# Substitutions at the interface of an antibody Fv with CutA1

The starting design is an antibody Fv that sets its VL loops against a helical surface of the target and its VH CDR-H2 against a neighboring loop. The target is CutA1, a divalent ion tolerance protein from Pararhodospirillum photometricum. Structures and binding outcomes alike are in silico predictions, reflecting a model's view of the interface rather than measurements.

Target sequence: MVLGGRSTSPPTPPVPLPRPWLLLCPGFADTGRRWYEAQGDVSMTQCRLVYMTAASEEEARRLGAVLVGERLAACVNVLGPMRSIYTWDGVVRDEPEVAFLAKTTEAKVPALQARILELHSYDCPCVVVLPIVDGAPAFLDWVAASV

Starting design: VH: DVQLQESGPSLVKPSQTLSLTCSVTGDSVTSGSWSWIRKFPGNRLEYMGYVYSNGKIQYNPSLKSRISITRDTSKNQYYLDLNSVTTEDTATYYCANLDLDYWGQGTLVTVSA VL: DIVLTQSPATLSVTPGNSVSLSCRASQSIVFLLHWYQQKSHESPRLLIKAASERASGIPSRFSGSGSGTDFTLSINSVETEDFGMYFCQQEYSPIYTFGGGTKLEIK

The predicted pose of the binder on its target:
Amino acid sequence: MVLGGRSTSPPTPPVPLPRPWLLLCPGFADTGRRWYEAQGDVSMTQCRLVYMTAASEEEARRLGAVLVGERLAACVNVLGPMRSIYTWDGVVRDEPEVAFLAKTTEAKVPALQARILELHSYDCPCVVVLPIVDGAPAFLDWVAASV
Amino acid sequence: DVQLQESGPSLVKPSQTLSLTCSVTGDSVTSGSWSWIRKFPGNRLEYMGYVYSNGKIQYNPSLKSRISITRDTSKNQYYLDLNSVTTEDTATYYCANLDLDYWGQGTLVTVSA
Amino acid sequence: DIVLTQSPATLSVTPGNSVSLSCRASQSIVFLLHWYQQKSHESPRLLIKAASERASGIPSRFSGSGSGTDFTLSINSVETEDFGMYFCQQEYSPIYTFGGGTKLEIK
């Protein structure tokens, strides 16, 4: 429906919003960039959390040391032992592993992935990238400056 | 505890293939990860290569054209083949796990005409 | 290849005195350095892993320190059973490398 008051100005074309982030979070009108696009990204920061697993704590520590030492990650947290339950060759397996996390930037993710694939004992290691949507600004700045 | 024992010839002629066996007890050859190391006269150690439990292999690039590491799960053994040997391959050869906290006793292999 | 340079090549010490052995890497290996002892007619034995962590069963007189390129193995109050060869080894690269060794001998 055309607004019945023929506006003295032409109909404004739809606001060319950067599409998805404003529509996803309507409660952020005052921060119409609640996704921190103006301050540190709208839907996510440039920072990434990389979830990984390894066969042992020794391997996780080795990989973490290389990633930090080569500035592919700002830090790596080795979380410790856990159980991996998965299907392989039609059989549900239950194996011990070690989970570890890297904090890095989007720009470093491809090099981080390549380095893990080179060094990891697995042919198909778990290397999963998650967005960091928000965080303490000084900490996120430190992550970006450290890689 | 894991135990490792090398076996094979003590004398090999130049240009032949050096073939060694490592017998593993206390662990499965397919559940562990395994290495070959050699010690030259003069106490220089060289890491030759390793195989992960899943079968992925890494070779020392200096040996890559001549080295082969294989496993036999039925005998619980893994093997070193080093082709085209010269007198410079004379060394004591060790098998070990990947983390190098379990070693065999070592076997001296002399390459001589 | 990552080159590990150990010094001195030979170190003579009177039992009861303390010594330090050096390992220098040609590039940073962070803390991914291990120390081994090899006595005559024996296989190498792991002493220190990850630069500073004593392996199981290793006496407290052995300690390791350092990071990056410079690493030290210290033996406080050397005992007669400590004489032999000492090697450093890195696990930073896909293929591990060893240092040339330090011979610890009685003075």

Numbering is sequential along each chain and follows no antibody scheme. Binder residues are marked VH or VL.

In CDR-L1, VL V30, F31 and L32 gather around target A65, with VL L32 also touching target R62. VL E53 forms a salt bridge with target R61. In CDR-L3, the backbones of VL E91 and S93 hydrogen-bond to target R62. VL Y92 rests against target V66 and E70, hydrogen-bonding to the latter, and VL P94 lies on target E118 and L119. At the target loop, VH Y52 leans on target S121, while VH N54 and K56 hydrogen-bond to the backbones of target S121 and H120, respectively.

Each trial modifies the best design so far, called the parent, and is compared with it.

## CDR-L1 beside target R62 and A65

Trial 1 combines VL L32K with VL P94I and is computed to be strongly unfavorable. The parent's leucine sits against target R62 and A65, and its proline against target E118 and L119, but the variant cannot be placed reliably. A lysine beside the target arginine may be repelled, although its effect cannot be separated from the isoleucine's.

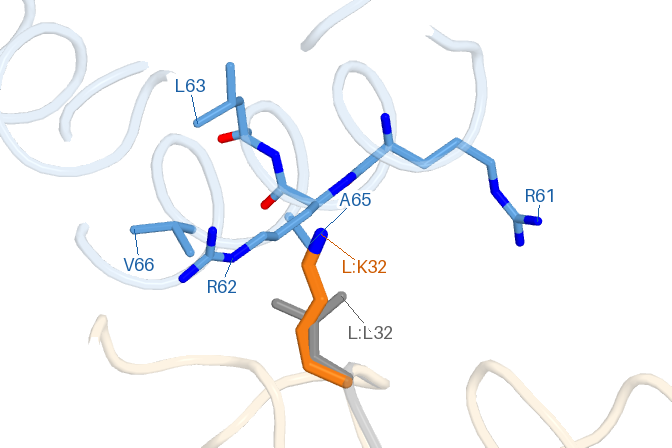
VL L32K is overlaid on the parent's pose near target R62 and A65, with the old side chain gray, the new one orange and target residues blue. In every panel, a dashed line is a polar contact in that particular model; the text goes by what most predictions agree on, which may be fewer bonds.

In trial 2, VH Y52H with VL L32R underperforms in silico by a wide margin. No dependable binding arrangement emerges, so the fate of the contacts with target S121, R62 and A65 is unknown. Positive charge near target R62 is again a plausible liability, as is the smaller, more polar ring beside target S121.

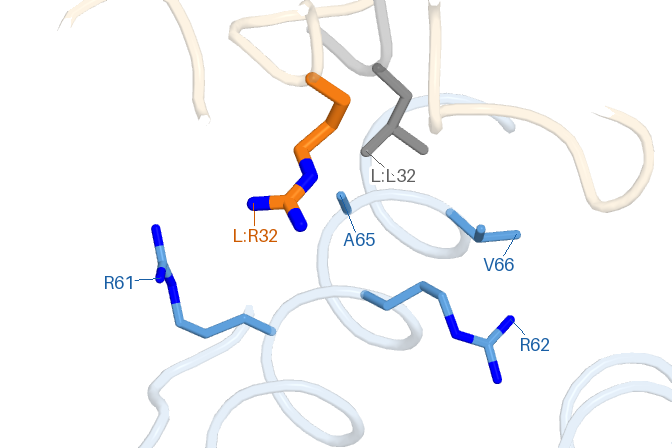
VL L32R is shown with target R61, R62, A65 and V66.

Trial 3, VL L32Y with VL P94A, is predicted to be severely damaging. This variant also lacks a trustworthy pose, though it adds no charge. Tyrosine may be too bulky for the leucine's place against target R62 and A65, and alanine may cover less of target E118 and L119. The starting design remains the parent.

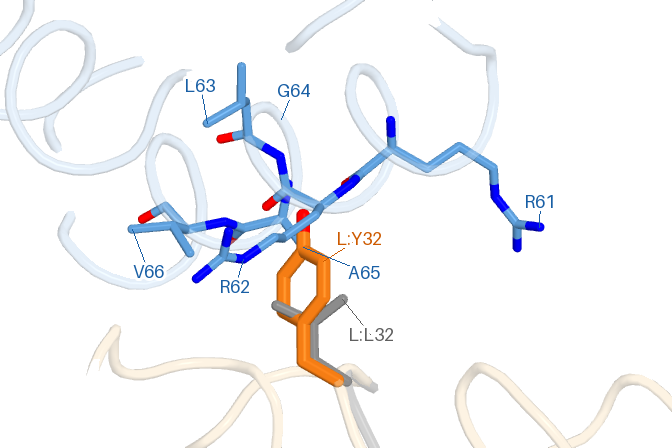
VL L32Y is superposed on the parent's pose beside target R61 through V66.

## CDR-L3 across the target helices

Trial 4 makes VL P94S alone, which is predicted to be tolerated, with essentially no change. Where proline rests on target E118 and L119, serine only grazes target R62 and L119. The proline ring therefore seems dispensable, but serine brings no gain and is not kept.

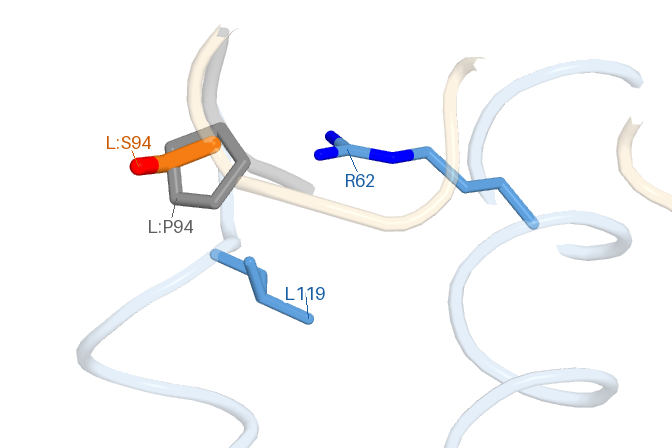
VL P94S appears with target R62 and L119, with the parent overlaid on the variant's pose.

VL Y92I, in trial 5, is computed to be unfavorable. Isoleucine still touches target V66 but gives up both the packing and the hydrogen bond with target E70. The backbone hydrogen bonds from VL E91 and S93 to target R62 also disappear. Tyrosine offers a broad ring and a hydroxyl suited to this mixed nonpolar and acidic patch, and it may help position the surrounding loop.

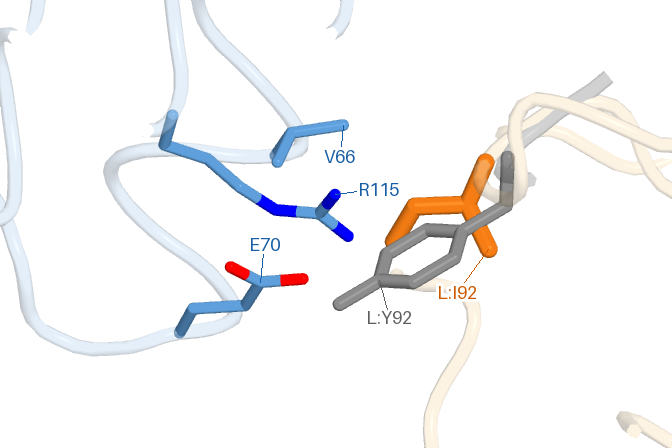
VL Y92I is shown near target V66, E70 and R115.

Trial 6 introduces VL P94L, which outperforms the parent in silico. The pose shifts, and the proline's contact with target E118 and L119 becomes a leucine contact with target L119. Since serine here makes little difference, the gain probably comes from a better nonpolar fit rather than simply from removing proline. VL P94L is carried forward.

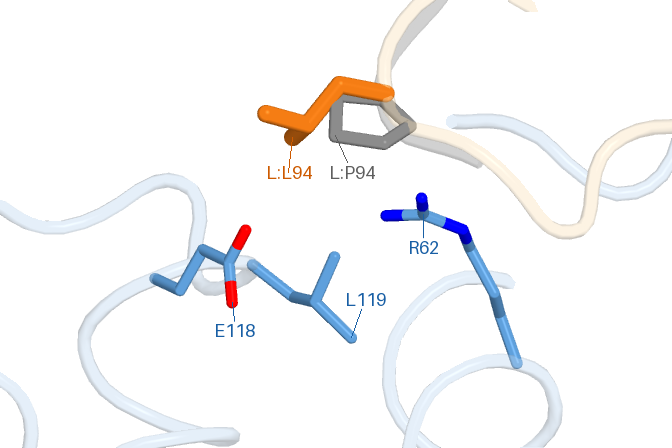
VL P94L is drawn with target R62, E118 and L119, with the parent overlaid on the variant's pose.

## CDR-H2 and the target loop

Trial 7 pairs VH Y52M with VL Y96I and is predicted to be highly damaging. Methionine touches target S121 as tyrosine does, and VL position 96 has no persistent target contact before or after. The pose moves, however. VL E91 gains packing against target R62, but VL S93 loses its backbone hydrogen bond to that residue, and the current parent's salt bridge between VH K56 and target D123 breaks. One or both tyrosines may help set the Fv's orientation.

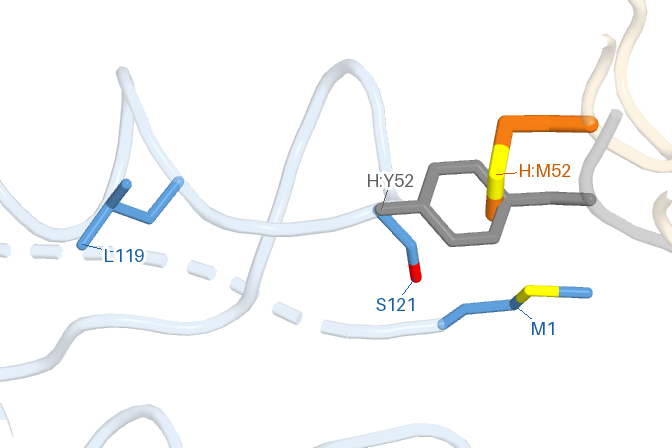
VH Y52M is shown with target M1, L119 and S121.

In trial 8, VH N54G with VH K56R is computed to be favorable. Glycine gives up the asparagine's hydrogen bond to the target S121 backbone. The parent's lysine touches target S121, hydrogen-bonds to the target H120 backbone and forms a salt bridge with target D123. In a shifted pose, arginine keeps both polar interactions, lies against target D123 and also bonds to the backbones of target L117 and E118.

Its guanidinium group can donate hydrogen bonds in several directions, which plausibly suits the exposed carbonyls at the end of a helix. Glycine may help by letting CDR-H2 adjust, so the gain belongs to the pair. Both substitutions enter the parent.

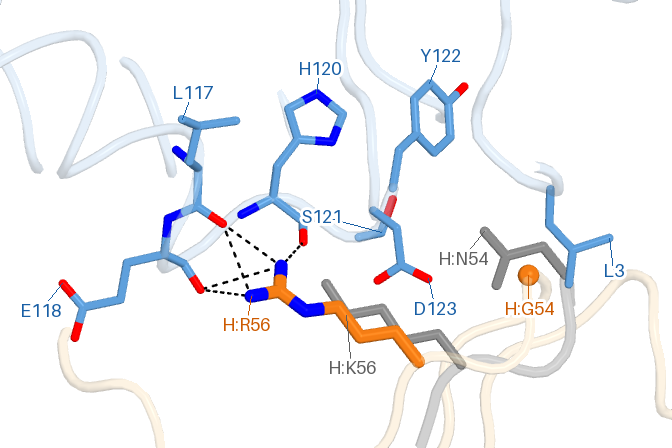
VH K56R and VH N54G are shown with target residues including L117, E118, H120, S121 and D123.

VH R56L with VL L32V, trial 9, greatly underperforms in silico. The variant has no reliable placement on the target. A leucine side chain cannot reproduce the arginine's hydrogen bonds or its salt bridge to target D123, and valine may be too short to span target R62 and A65. Either could contribute.

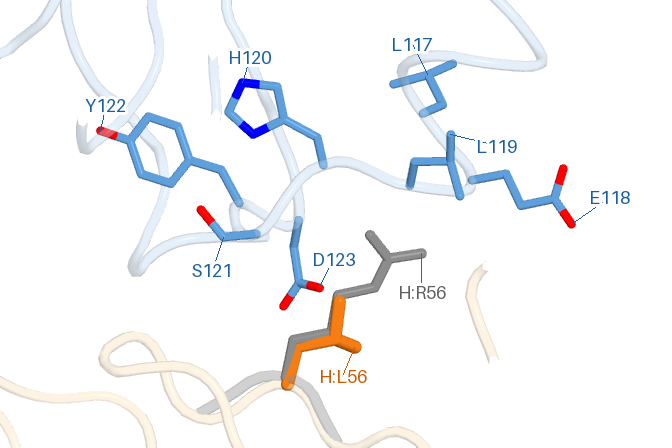
VH R56L is overlaid on the parent's pose beside target L117 through D123.

Trial 10 makes VH Y52I and VL Y92S, a combination computed to be very unfavorable. In this parent, VH Y52 touches target S121 and hydrogen-bonds to the target L119 backbone, while VL Y92 engages target V66 and E70. The variant's pose is too uncertain to interpret, but removing a ring from each chain may loosen both sides of the interface.

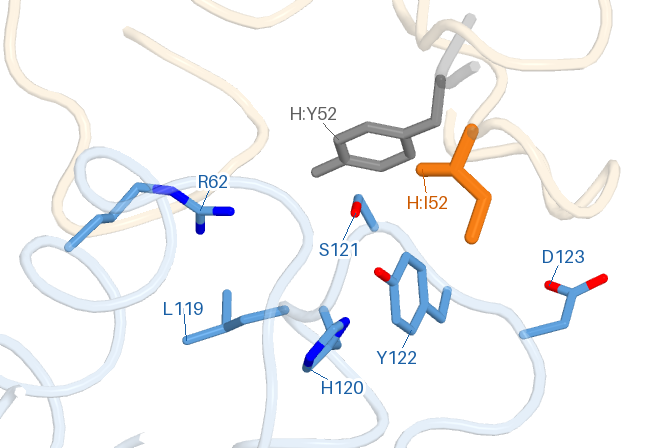
VH Y52I appears with target R62 and L119 through D123.

## Around target R62, A65 and S121

For trial 11, VH Q58K with VL F31E is predicted to be strongly damaging. The glutamine's faint contact with target E118 and the phenylalanine's packing against target A65 both vanish, and neither new residue finds a steady partner. Glutamate is a poor match for an alanine methyl group, though the lysine may share responsibility.

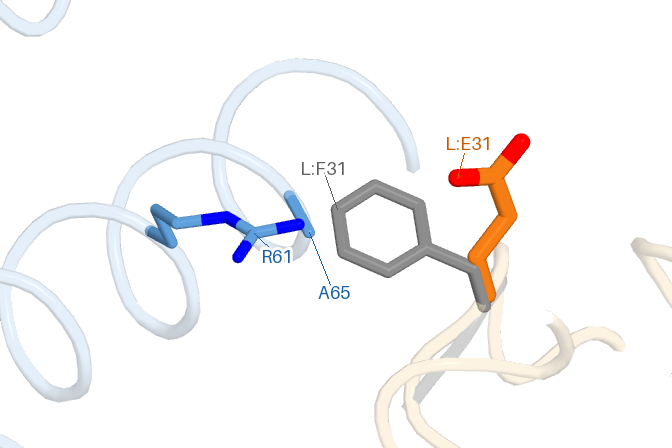
VL F31E is shown with target R61 and A65.

Trial 12, VL L32I with VL Y96F, underperforms in silico. Isoleucine retains contact with target A65 but no longer meets target R62, while either ring at VL position 96 only brushes that arginine. This suggests that side-chain branching matters at VL position 32, although a role for the missing hydroxyl cannot be excluded.

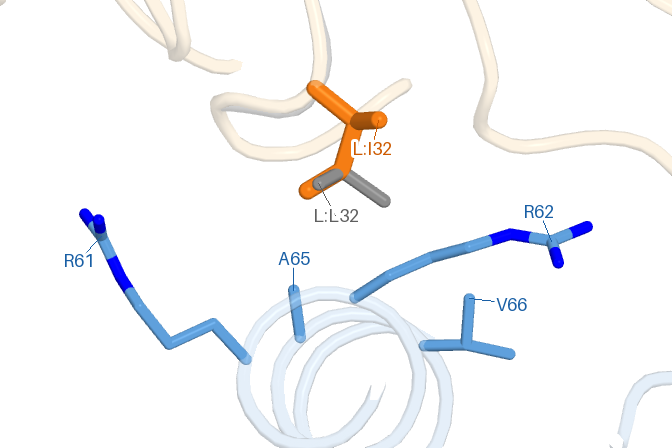
VL L32I is drawn beside target R61, R62, A65 and V66.

In trial 13, VL E91Y with VL S93G is predicted to be advantageous. Both positions keep their backbone hydrogen bonds to target R62. The new tyrosine also lies against that arginine, and VL Y92 gains a backbone hydrogen bond to it. An aromatic ring is a good partner for arginine, and glycine may let the loop close around it more easily. Their contributions are not separated, and both are carried forward.

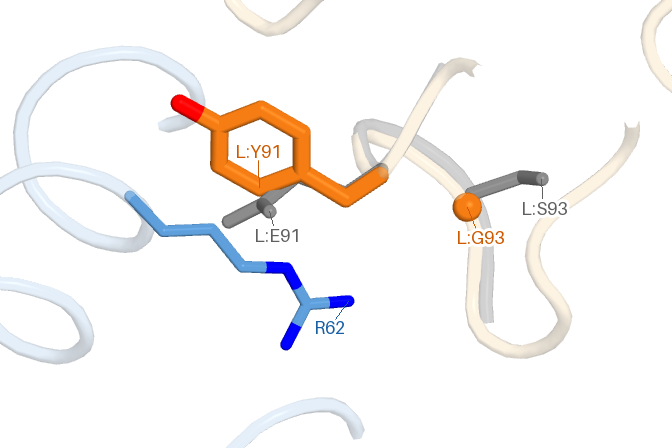
VL E91Y and VL S93G are shown with target R62.

Trial 14 combines VH Y52V with VL F31H and is computed to be markedly unfavorable. Valine still meets target S121, but histidine only skims target A65, where phenylalanine packs. The hydrogen bond from VH R56 to the target L117 backbone is lost, as is that between the VL Y92 backbone and target R62. A new salt bridge between VL K49 and target E58 evidently does not compensate. The smaller side chains may support the neighboring contacts less well.

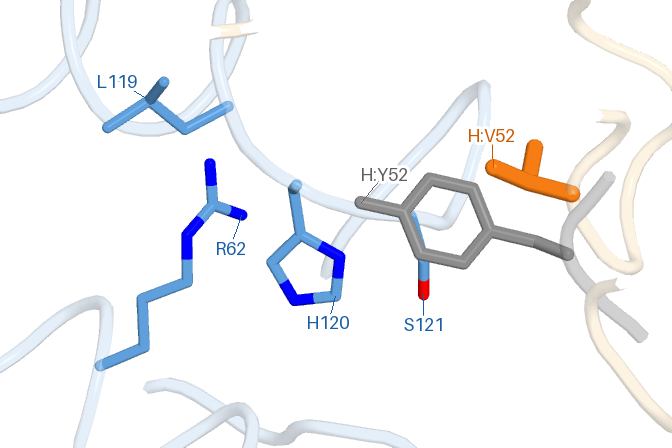
VH Y52V appears with target R62, L119, H120 and S121.

## The whole interface

The best design is the trial 13 variant, carrying VH N54G and K56R with VL E91Y, S93G and P94L. It far outperforms the starting design in silico, and its interface is predicted with confidence.

Final design: VH: DVQLQESGPSLVKPSQTLSLTCSVTGDSVTSGSWSWIRKFPGNRLEYMGYVYSGGRIQYNPSLKSRISITRDTSKNQYYLDLNSVTTEDTATYYCANLDLDYWGQGTLVTVSA VL: DIVLTQSPATLSVTPGNSVSLSCRASQSIVFLLHWYQQKSHESPRLLIKAASERASGIPSRFSGSGSGTDFTLSINSVETEDFGMYFCQQYYGLIYTFGGGTKLEIK

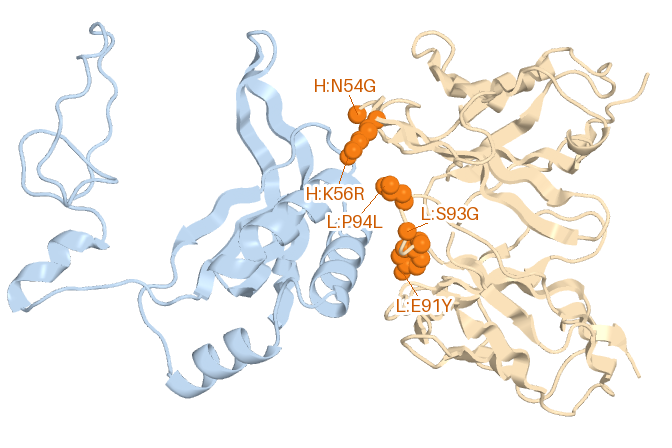
The final complex is shown with the target pale blue, the binder pale orange and the side chains that differ from the start as orange spheres.

The predictions favor a binder that surrounds target R62 with CDR-L3 backbone hydrogen bonds, with tyrosine at VL 91 accompanied by glycine at VL 93. They favor tyrosine at VL 92 for target V66 and E70, and leucine at VL 94 for target L119, the preferences supported by single substitutions. The best design also keeps nonpolar VL V30, F31 and L32 around target A65 and acidic VL E53 opposite target R61. At the target loop, the favored arrangement is tyrosine at VH 52 against target S121, glycine at VH 54, and arginine at VH 56 reaching the target backbone and target D123.

The predictions disfavor trading VL Y92 for a smaller residue. On the less direct evidence of paired substitutions, they also argue against changing the charge or shape of VL L32, making VL F31 polar, replacing VH Y52, or putting a nonpolar side chain at VH 56.